# Shaping a nanobody against TrmB

The target was the sugar-specific transcriptional regulator TrmB from Haloferacales.

Target sequence: MVTTHADAANTPDAAAAEVDAETPMTQLPDGVSSPRAKLVYLYLATHGAVCEDALCDGLSMKRISLYSILKTLREAGHVEKLDGRYALV

Starting nanobody, numbered sequentially rather than by an antibody scheme: EVQLVESGGGVVQPGGSLRLSCAASGFTFTIPGTYWYRQAAGIERELIASIFGPDTINYVDSVKGRFTISRDNSENTMYLQMNSLRAEDTGLYYCAAILGDRDDPDNIYLYWGQGTLVTVSS

In silico complex, binder last:
């Protein structure tokens, strides 16, 4: 059975499949506005909990820039750090 | 506008092969993540294969050695080669990508295709 309503974060809506003009996309929370913050958020949404090295390597981002973005996302309540790994809340 | 369109699904016998394609338009393909997901009936969508960055490729254990993800940046197309198919591979297959809209640089999202159905049955 095809669901008519899916989790807005990761699944297209069945109604959206009938509208060819737009590609379904994952919504981002308010306050995730810079392109780099969006990339970090989306990486965590697709890969689950990962360590800082995986984020640096995967995003080709300098550690100091990544750390600043992660700090902002943690302060906004979107990311948590547990056992050396970062994940979406 | 960004668009992902899957193709290549169909009905195939156990042990058979299919190659899924995902054509992307309305953006540049120099973005960090491309993904294939699968959704079987009554189950939440699962990530099965990914390419992230220039050369980081991952698979879930259930498809390792049987499926191969690839992309052709010159054609803005992603592929999933599926070999040695089994009945449990039956499902709706979605491509997804982290993409930026070339006309609006703040439009970086995870975009999804509409899905292509794969049925493995005798």
């Amino acid at each position: 059975m095809v669901t008519t309503h899916a989790d807005a974060a990761n699944t297209p809506d069945a109604a959206a499949a009938e509208v060819d003009a737009e590609t379904p996309m994952t919504q981002l929370p308010d306050g995730v506005s810079s392109p780099r913050a969006k990339l970090v958020y989306l990486y965590l949404a697709t890969h689950g909990a990962v360590c800082e090295d995986a984020l640096c390597d995967g995003l080709s981002m300098k550690r100091i820039s990544l750390y600043s973005i992660l700090k902002t996302l943690r302060e906004a309540g979107h990311v948590e750090k547990l056992d050396g790994r970062y994940a979406l809340v | 506008e960004v668009q992902l369109v899957e193709s290549g699904g169909g009905v195939v016998q156990p042990g058979g092969s299919l190659r899924l394609s995902c054509a992307a338009s309305g953006f540049t393909f120099t973005i960090p993540g491309t993904y294939w997901y699968r959704q079987a009936a009554g189950i939440e969508r699962e990530l099965i294969a990914s390419i992230f960055g220039p050369d980081t490729i991952n698979y879930v254990d259930s498809v390792k050695g049987r499926f191969t993800i690839s992309r052709d940046n010159s054609e803005n197309t992603m592929y999933l080669q599926m070999n040695s198919l089994r009945a449990e591979d039956t499902g709706l297959y979605y491509c997804a990508a982290i993409l930026g809209d070339r006309d609006d640089p703040d439009n970086i999202y995870l975009y999804w295709g509409q899905g292509t159905l794969v049925t493995v049955s005798s």

All structures and outcomes here are computed predictions, untested by experiment.

## The CDR1 and CDR2 side

Trial 1 made the edit T56K in the binder's CDR2, where threonine had no lasting contact with the target. Predicted affinity was essentially unchanged. The lysine only grazed target D57, apparently too little for the opposite charges to help, and the starting sequence remained the working design.

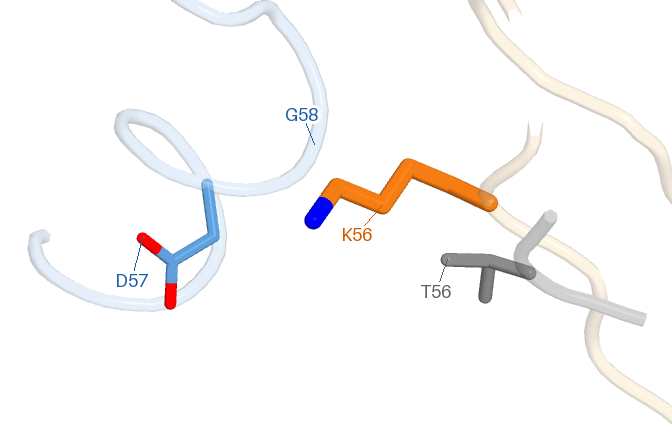
T56K beside target D57 and G58, with the old side chain gray, the new one orange and target residues blue. These views use one predicted model apiece and draw its polar contacts as dashes; the text counts only contacts that most of the models share.

Trial 2 tried P32Y in CDR1, where proline rested against target L39. The edit was predicted to make binding more potent, and it entered the working design. Tyrosine met the same leucine, and its broad ring may have covered that hydrophobic side chain better.

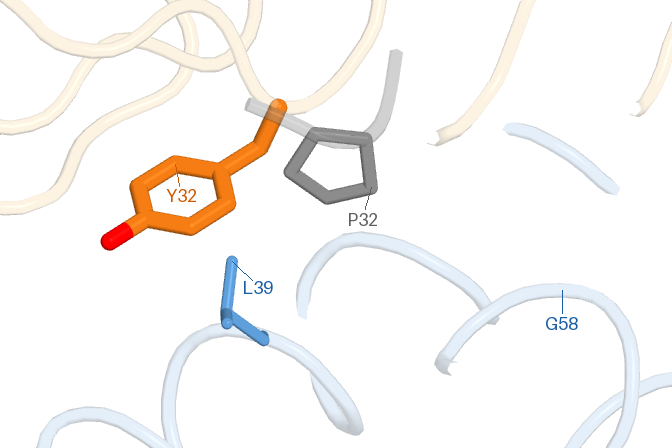
P32Y with target L39 and G58.

Trial 3 combined Y32L, T56V and D106F. In the working design, Y32 lay against target L39, T56 brushed target D57, and D106 in CDR3 made a backbone hydrogen bond to target K38. The modelled grip loosened. Leucine kept the L39 contact, valine remained peripheral, and phenylalanine kept the bond while adding packing on target S34 and P35. Losing the tyrosine ring may have outweighed those additions, though no edit was isolated.

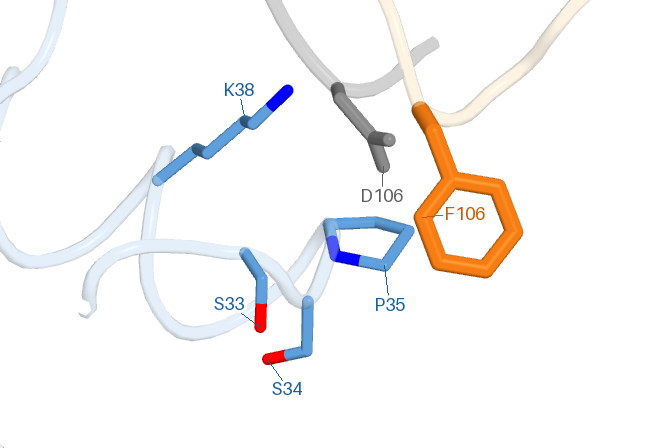
D106F with target S33, S34, P35 and K38.

Trial 4 brought together Y32I, F52H and G53S. Binder Y32 touched target L39, F52 nestled among target Y43, H47, G58 and L59, and G53 had no regular partner. The predicted interaction was weaker than the working design's. The binder shifted, and histidine kept only the Y43 packing while hydrogen bonding to the G58 backbone. A smaller, more polar ring probably filled this patch less well, although the other edits may have contributed.

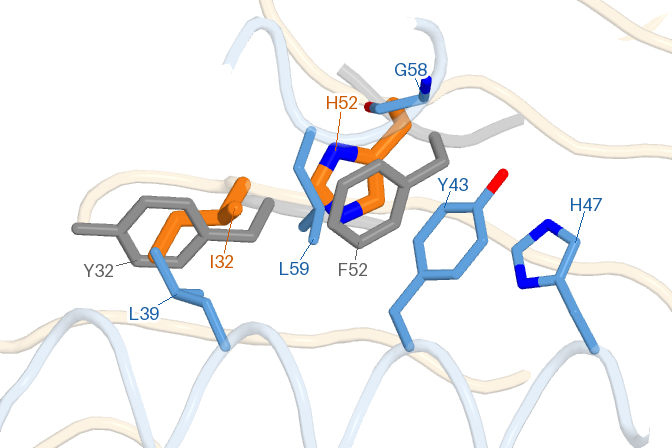
F52H and Y32I with target L39, Y43, H47, G58 and L59.

## CDR3 and its neighbors

Trial 5 introduced S50G, I108L and L110D. Binder S50 skimmed target H47, and I108 sat against target P35, K38 and L39. Binder L110 touched target T26 and T46, with a backbone-to-backbone hydrogen bond to T26. The result was a far looser binder in the prediction, with no reliable placement on the target. Burying aspartate's charge in place of leucine was a plausible cause.

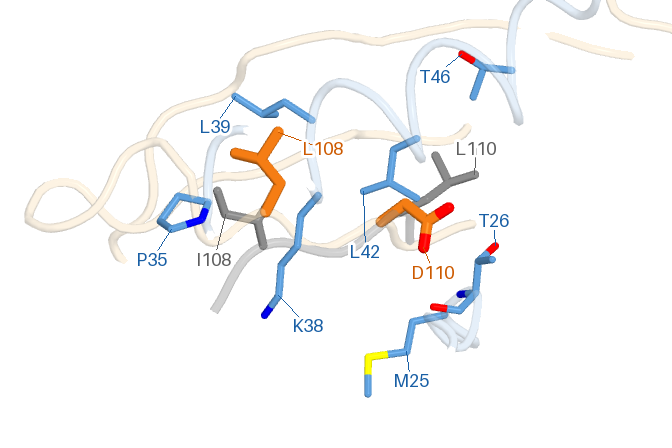
L110D and I108L overlaid on the working design's pose, near target T26, P35, K38, L39 and T46.

Trial 6 tested F52Y, P105R and L110F. Binder F52 occupied the patch around target Y43, P105 grazed target P35, and L110 spanned target T26 and T46. These edits made for a worse predicted binder. Tyrosine preserved the contacts at 52, but the pose moved and F110 lost both packing and bonding to T26. Its ring may have been too bulky to let the backbones pair.

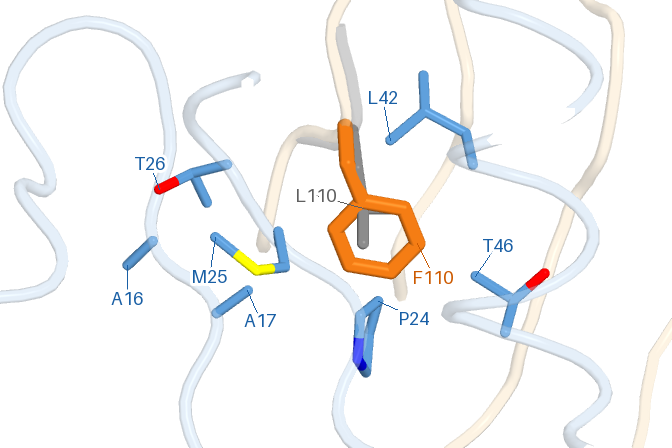
L110F near target T26, L42 and T46, with the old binder overlaid on the new pose.

Trial 7 made S50Y, G53Y and L110K, changing two small CDR2 residues with little or no target contact and the leucine at target T26. The predicted outcome was a large loss of affinity. No dependable pose emerged, so crowding by the tyrosines and burial of lysine's charge were only possible explanations.

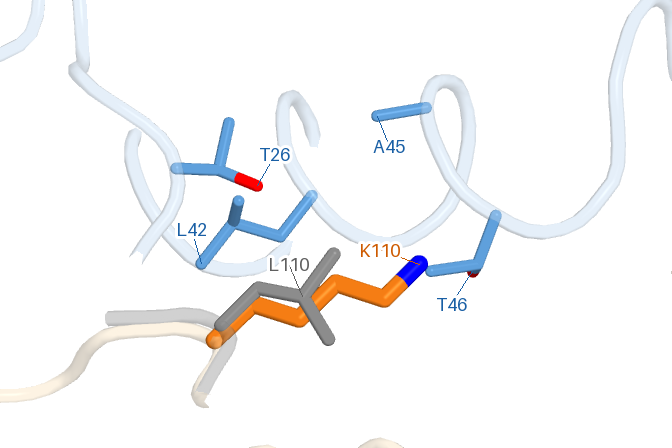
L110K overlaid on the working design's pose, near target T26, L42, A45 and T46.

Trial 8 changed consecutive residues with Y109S, L110I and Y111L. The two tyrosines flanking binder L110 both leaned on target M25, and Y109 also reached target L28. The edits were predicted to leave binding far less potent. The complex was too uncertain to read contacts from, but two rings were gone, and isoleucine's branching near the backbone may have disturbed the pairing with target T26.

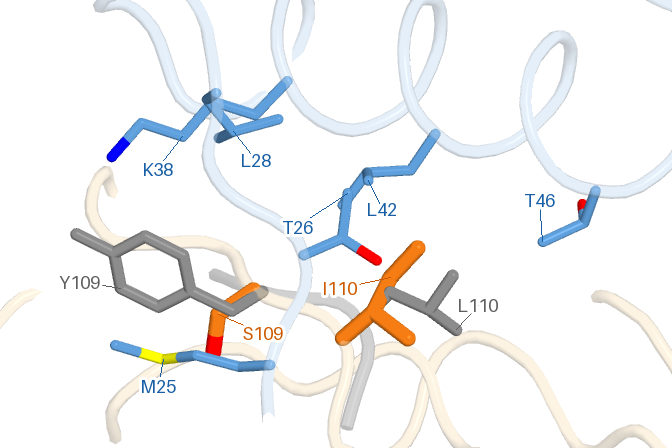
L110I and Y109S overlaid on the working design's pose, near target M25, T26, L28 and T46.

Trial 9 combined N58T, I108T and L110N. Binder N58 had no stable contact, while I108 and L110 covered surface including target L39 and T46. The computed grip loosened greatly, leaving no trustworthy pose. Two polar replacements probably stripped CDR3 of important hydrophobic packing.

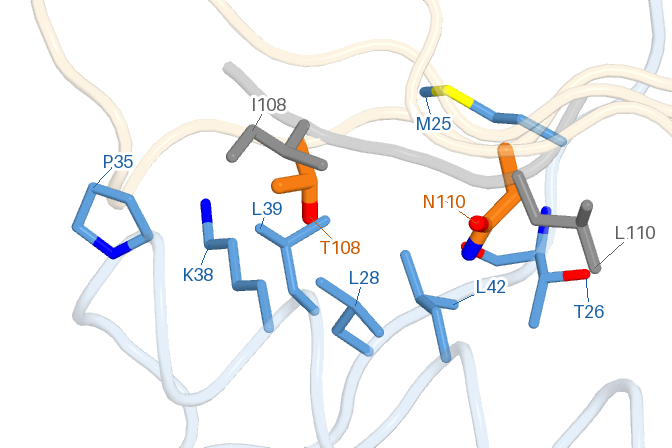
L110N and I108T overlaid on the working design's pose, near target T26, P35, K38, L39 and L42.

Trial 10 tried D101P alone, at a CDR3 position with no persistent target contact. The modelled interaction was weaker than the working design's. Proline found no partner either, but binder I108 lost its packing on target K38 while binder P105 settled against target P35. Proline restricts the backbone, so it may have reshaped the loop.

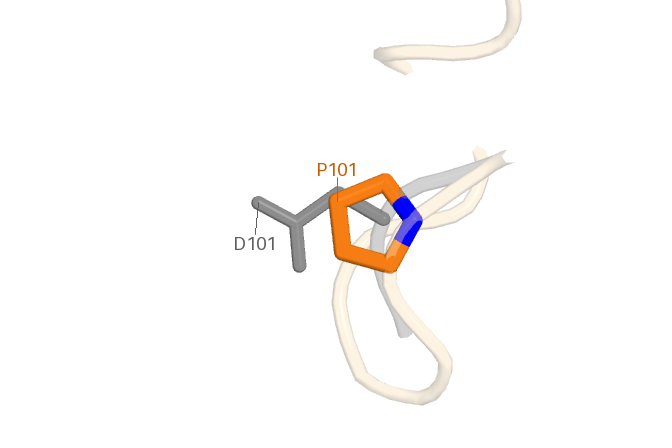
D101P with the old binder overlaid on the new pose and no target residue close enough to draw.

## Across the three loops

Trial 11 introduced P54E, T56K and Y109G. Binder P54 had no regular partner, T56 brushed target D57, and Y109 lay on target M25 and L28. The resulting binder was predicted to be tighter, and all three edits were carried forward. K56 formed a salt bridge with D57, E54 stayed unengaged, and G109 made only glancing contact, while binder L110 gained packing on target L42. Since T56K alone had been neutral in the starting design, the bridge may have needed the other changes.

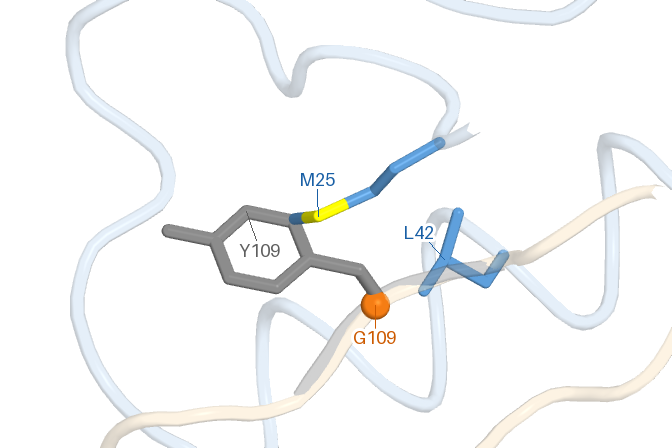
Y109G near target M25 and L42, with the old binder overlaid on the new pose.

Trial 12 tested Y35D, I98P and L110F. Binder Y35 touched target T46 and H47 and hydrogen bonded to T46, while I98 and L110 shared target L42. This made for a far worse predicted binder than the new working design, with no credible pose. The added charge, the constrained backbone or the bulkier ring could each have been responsible.

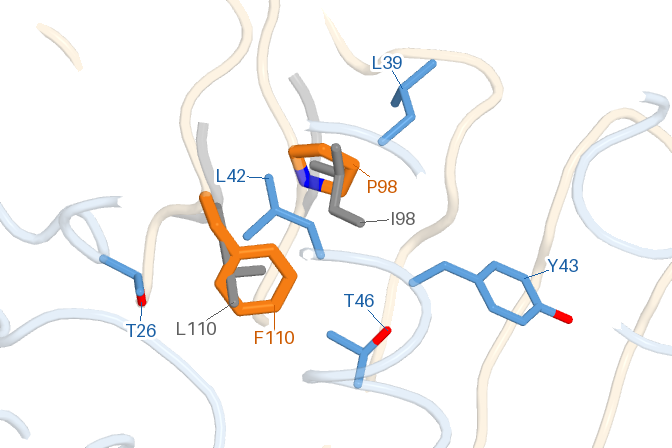
L110F and I98P overlaid on the working design's pose, near target T26, L39, L42, Y43 and T46.

Trial 13 made Y32G, N58K and D106S. Binder Y32 covered target L39, N58 was unengaged, and D106 bonded to target K38. Predicted affinity fell sharply. The pose shifted, and although serine kept the backbone bond, glycine scarcely reached L39, again suggesting that the ring at 32 mattered.

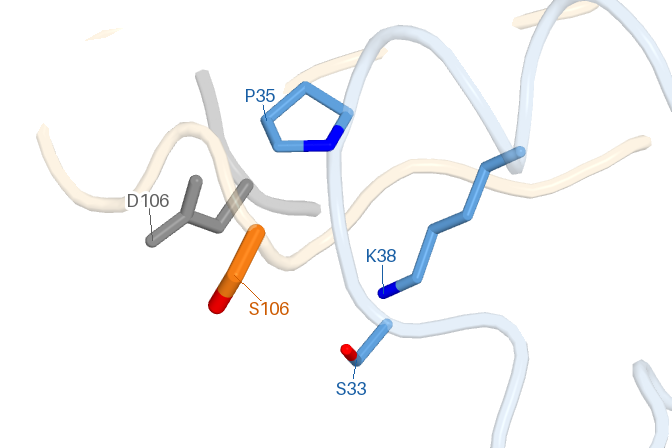
D106S with target S33, P35 and K38.

Trial 14 combined Y32V, K56R and Y111W, at positions contacting target L39, D57 and M25, respectively. Binding was predicted to be less potent. In the altered pose, tryptophan still met M25, but valine hardly touched L39 and arginine lay against D57 without a salt bridge. Either loss could have explained the decline.

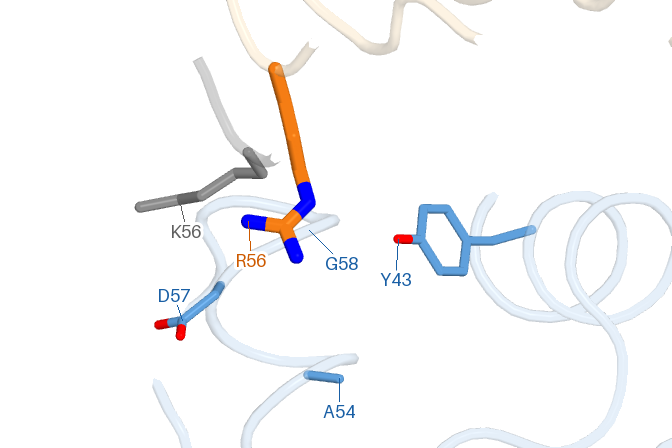
K56R with target Y43, A54, D57 and G58.

Trial 15 tried Y32R, Y35F and L110N, replacing residues that touched target L39, H47 and T26, respectively. The expected grip was much looser, and the binder could not be placed with confidence. Polar side chains facing target L39 and L42 were a likely burden.

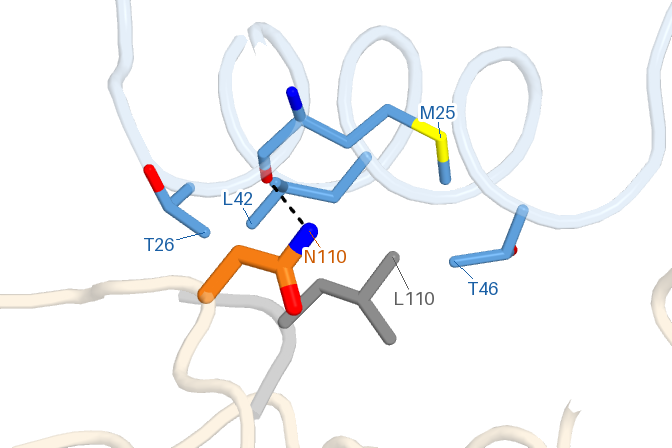
L110N with target M25, T26, L42 and T46.

Trial 16 introduced Y35I, N58T and D106K. Binder Y35 bonded to target T46 and touched H47, N58 had no lasting contact, and D106 held its backbone bond to target K38. The predicted interaction was stronger, and all three edits joined the working design. Isoleucine kept packing on T46, while lysine kept the K38 bond and added packing on target P35. Binder Y37 now bonded to the T46 backbone, and binder L47 and S50 engaged target H47. The smaller residue at 35 may have let these neighbors approach, though no single edit could be credited.

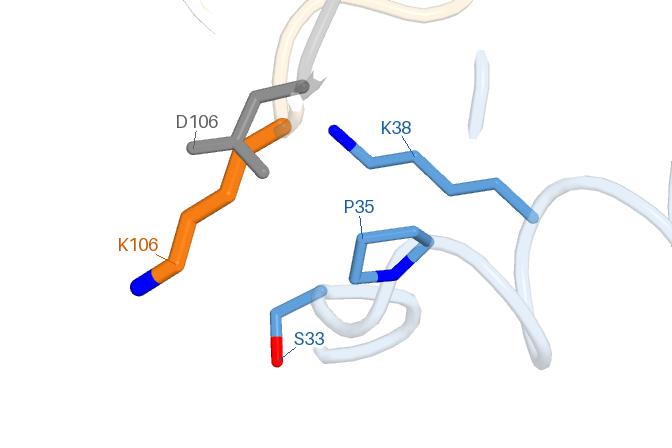
D106K with target S33, P35 and K38.

Trial 17 tested K56H, I108W and Y111F. Binder K56 paired with target D57, I108 fitted among target P35, K38 and L39, and Y111 rested on target M25. The variant was computed to be a far looser binder, without a reliable pose. Tryptophan may have overfilled its site, and a mostly neutral histidine would be a poor salt bridge partner.

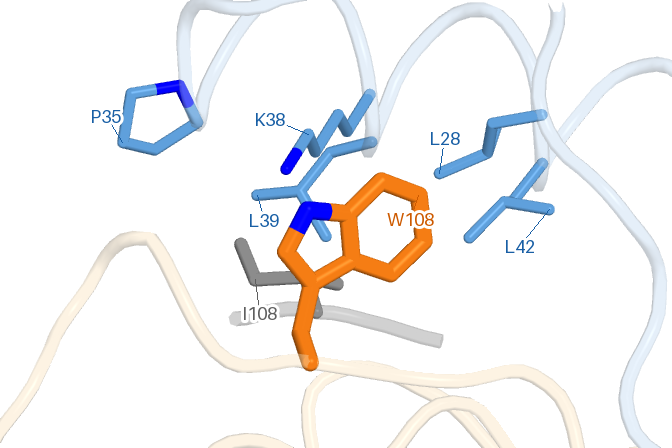
I108W overlaid on the working design's pose, near target L28, P35, K38, L39 and L42.

## The whole interface

The best design came from trial 16 and carried P32Y, Y35I, P54E, T56K, N58T, D106K and Y109G. It was predicted to bind far better than the start, with moderate confidence in its interface.

Final sequence: EVQLVESGGGVVQPGGSLRLSCAASGFTFTIYGTIWYRQAAGIERELIASIFGEDKITYVDSVKGRFTISRDNSENTMYLQMNSLRAEDTGLYYCAAILGDRDDPKNIGLYWGQGTLVTVSS

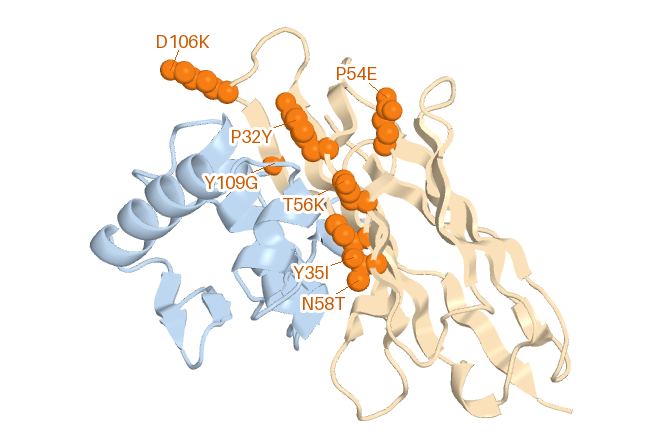
The final complex, with the target pale blue, the binder pale orange and side chains that differ from the start as orange spheres.

The predictions favored aliphatic side chains at the center of CDR3: I108 against target P35, K38 and L39, I98 against target L42, and L110 against target T26, L42 and T46. Binder L110 and W112 also paired with the target backbone at T26 and P24. Every variant that replaced I108 or L110 fared worse, although each carried other edits too.

Around that center, they favored tyrosine at binder position 32 over target L39, the only gain traced to a single edit, along with phenylalanine at 52 by target Y43 and lysine at 56 by target D57. Smaller residues at 35 and 109 and lysine at 106 succeeded within combinations. The predictions argued against polar or oversized side chains at 108 and 110, giving up the ring at 32, and proline at 101.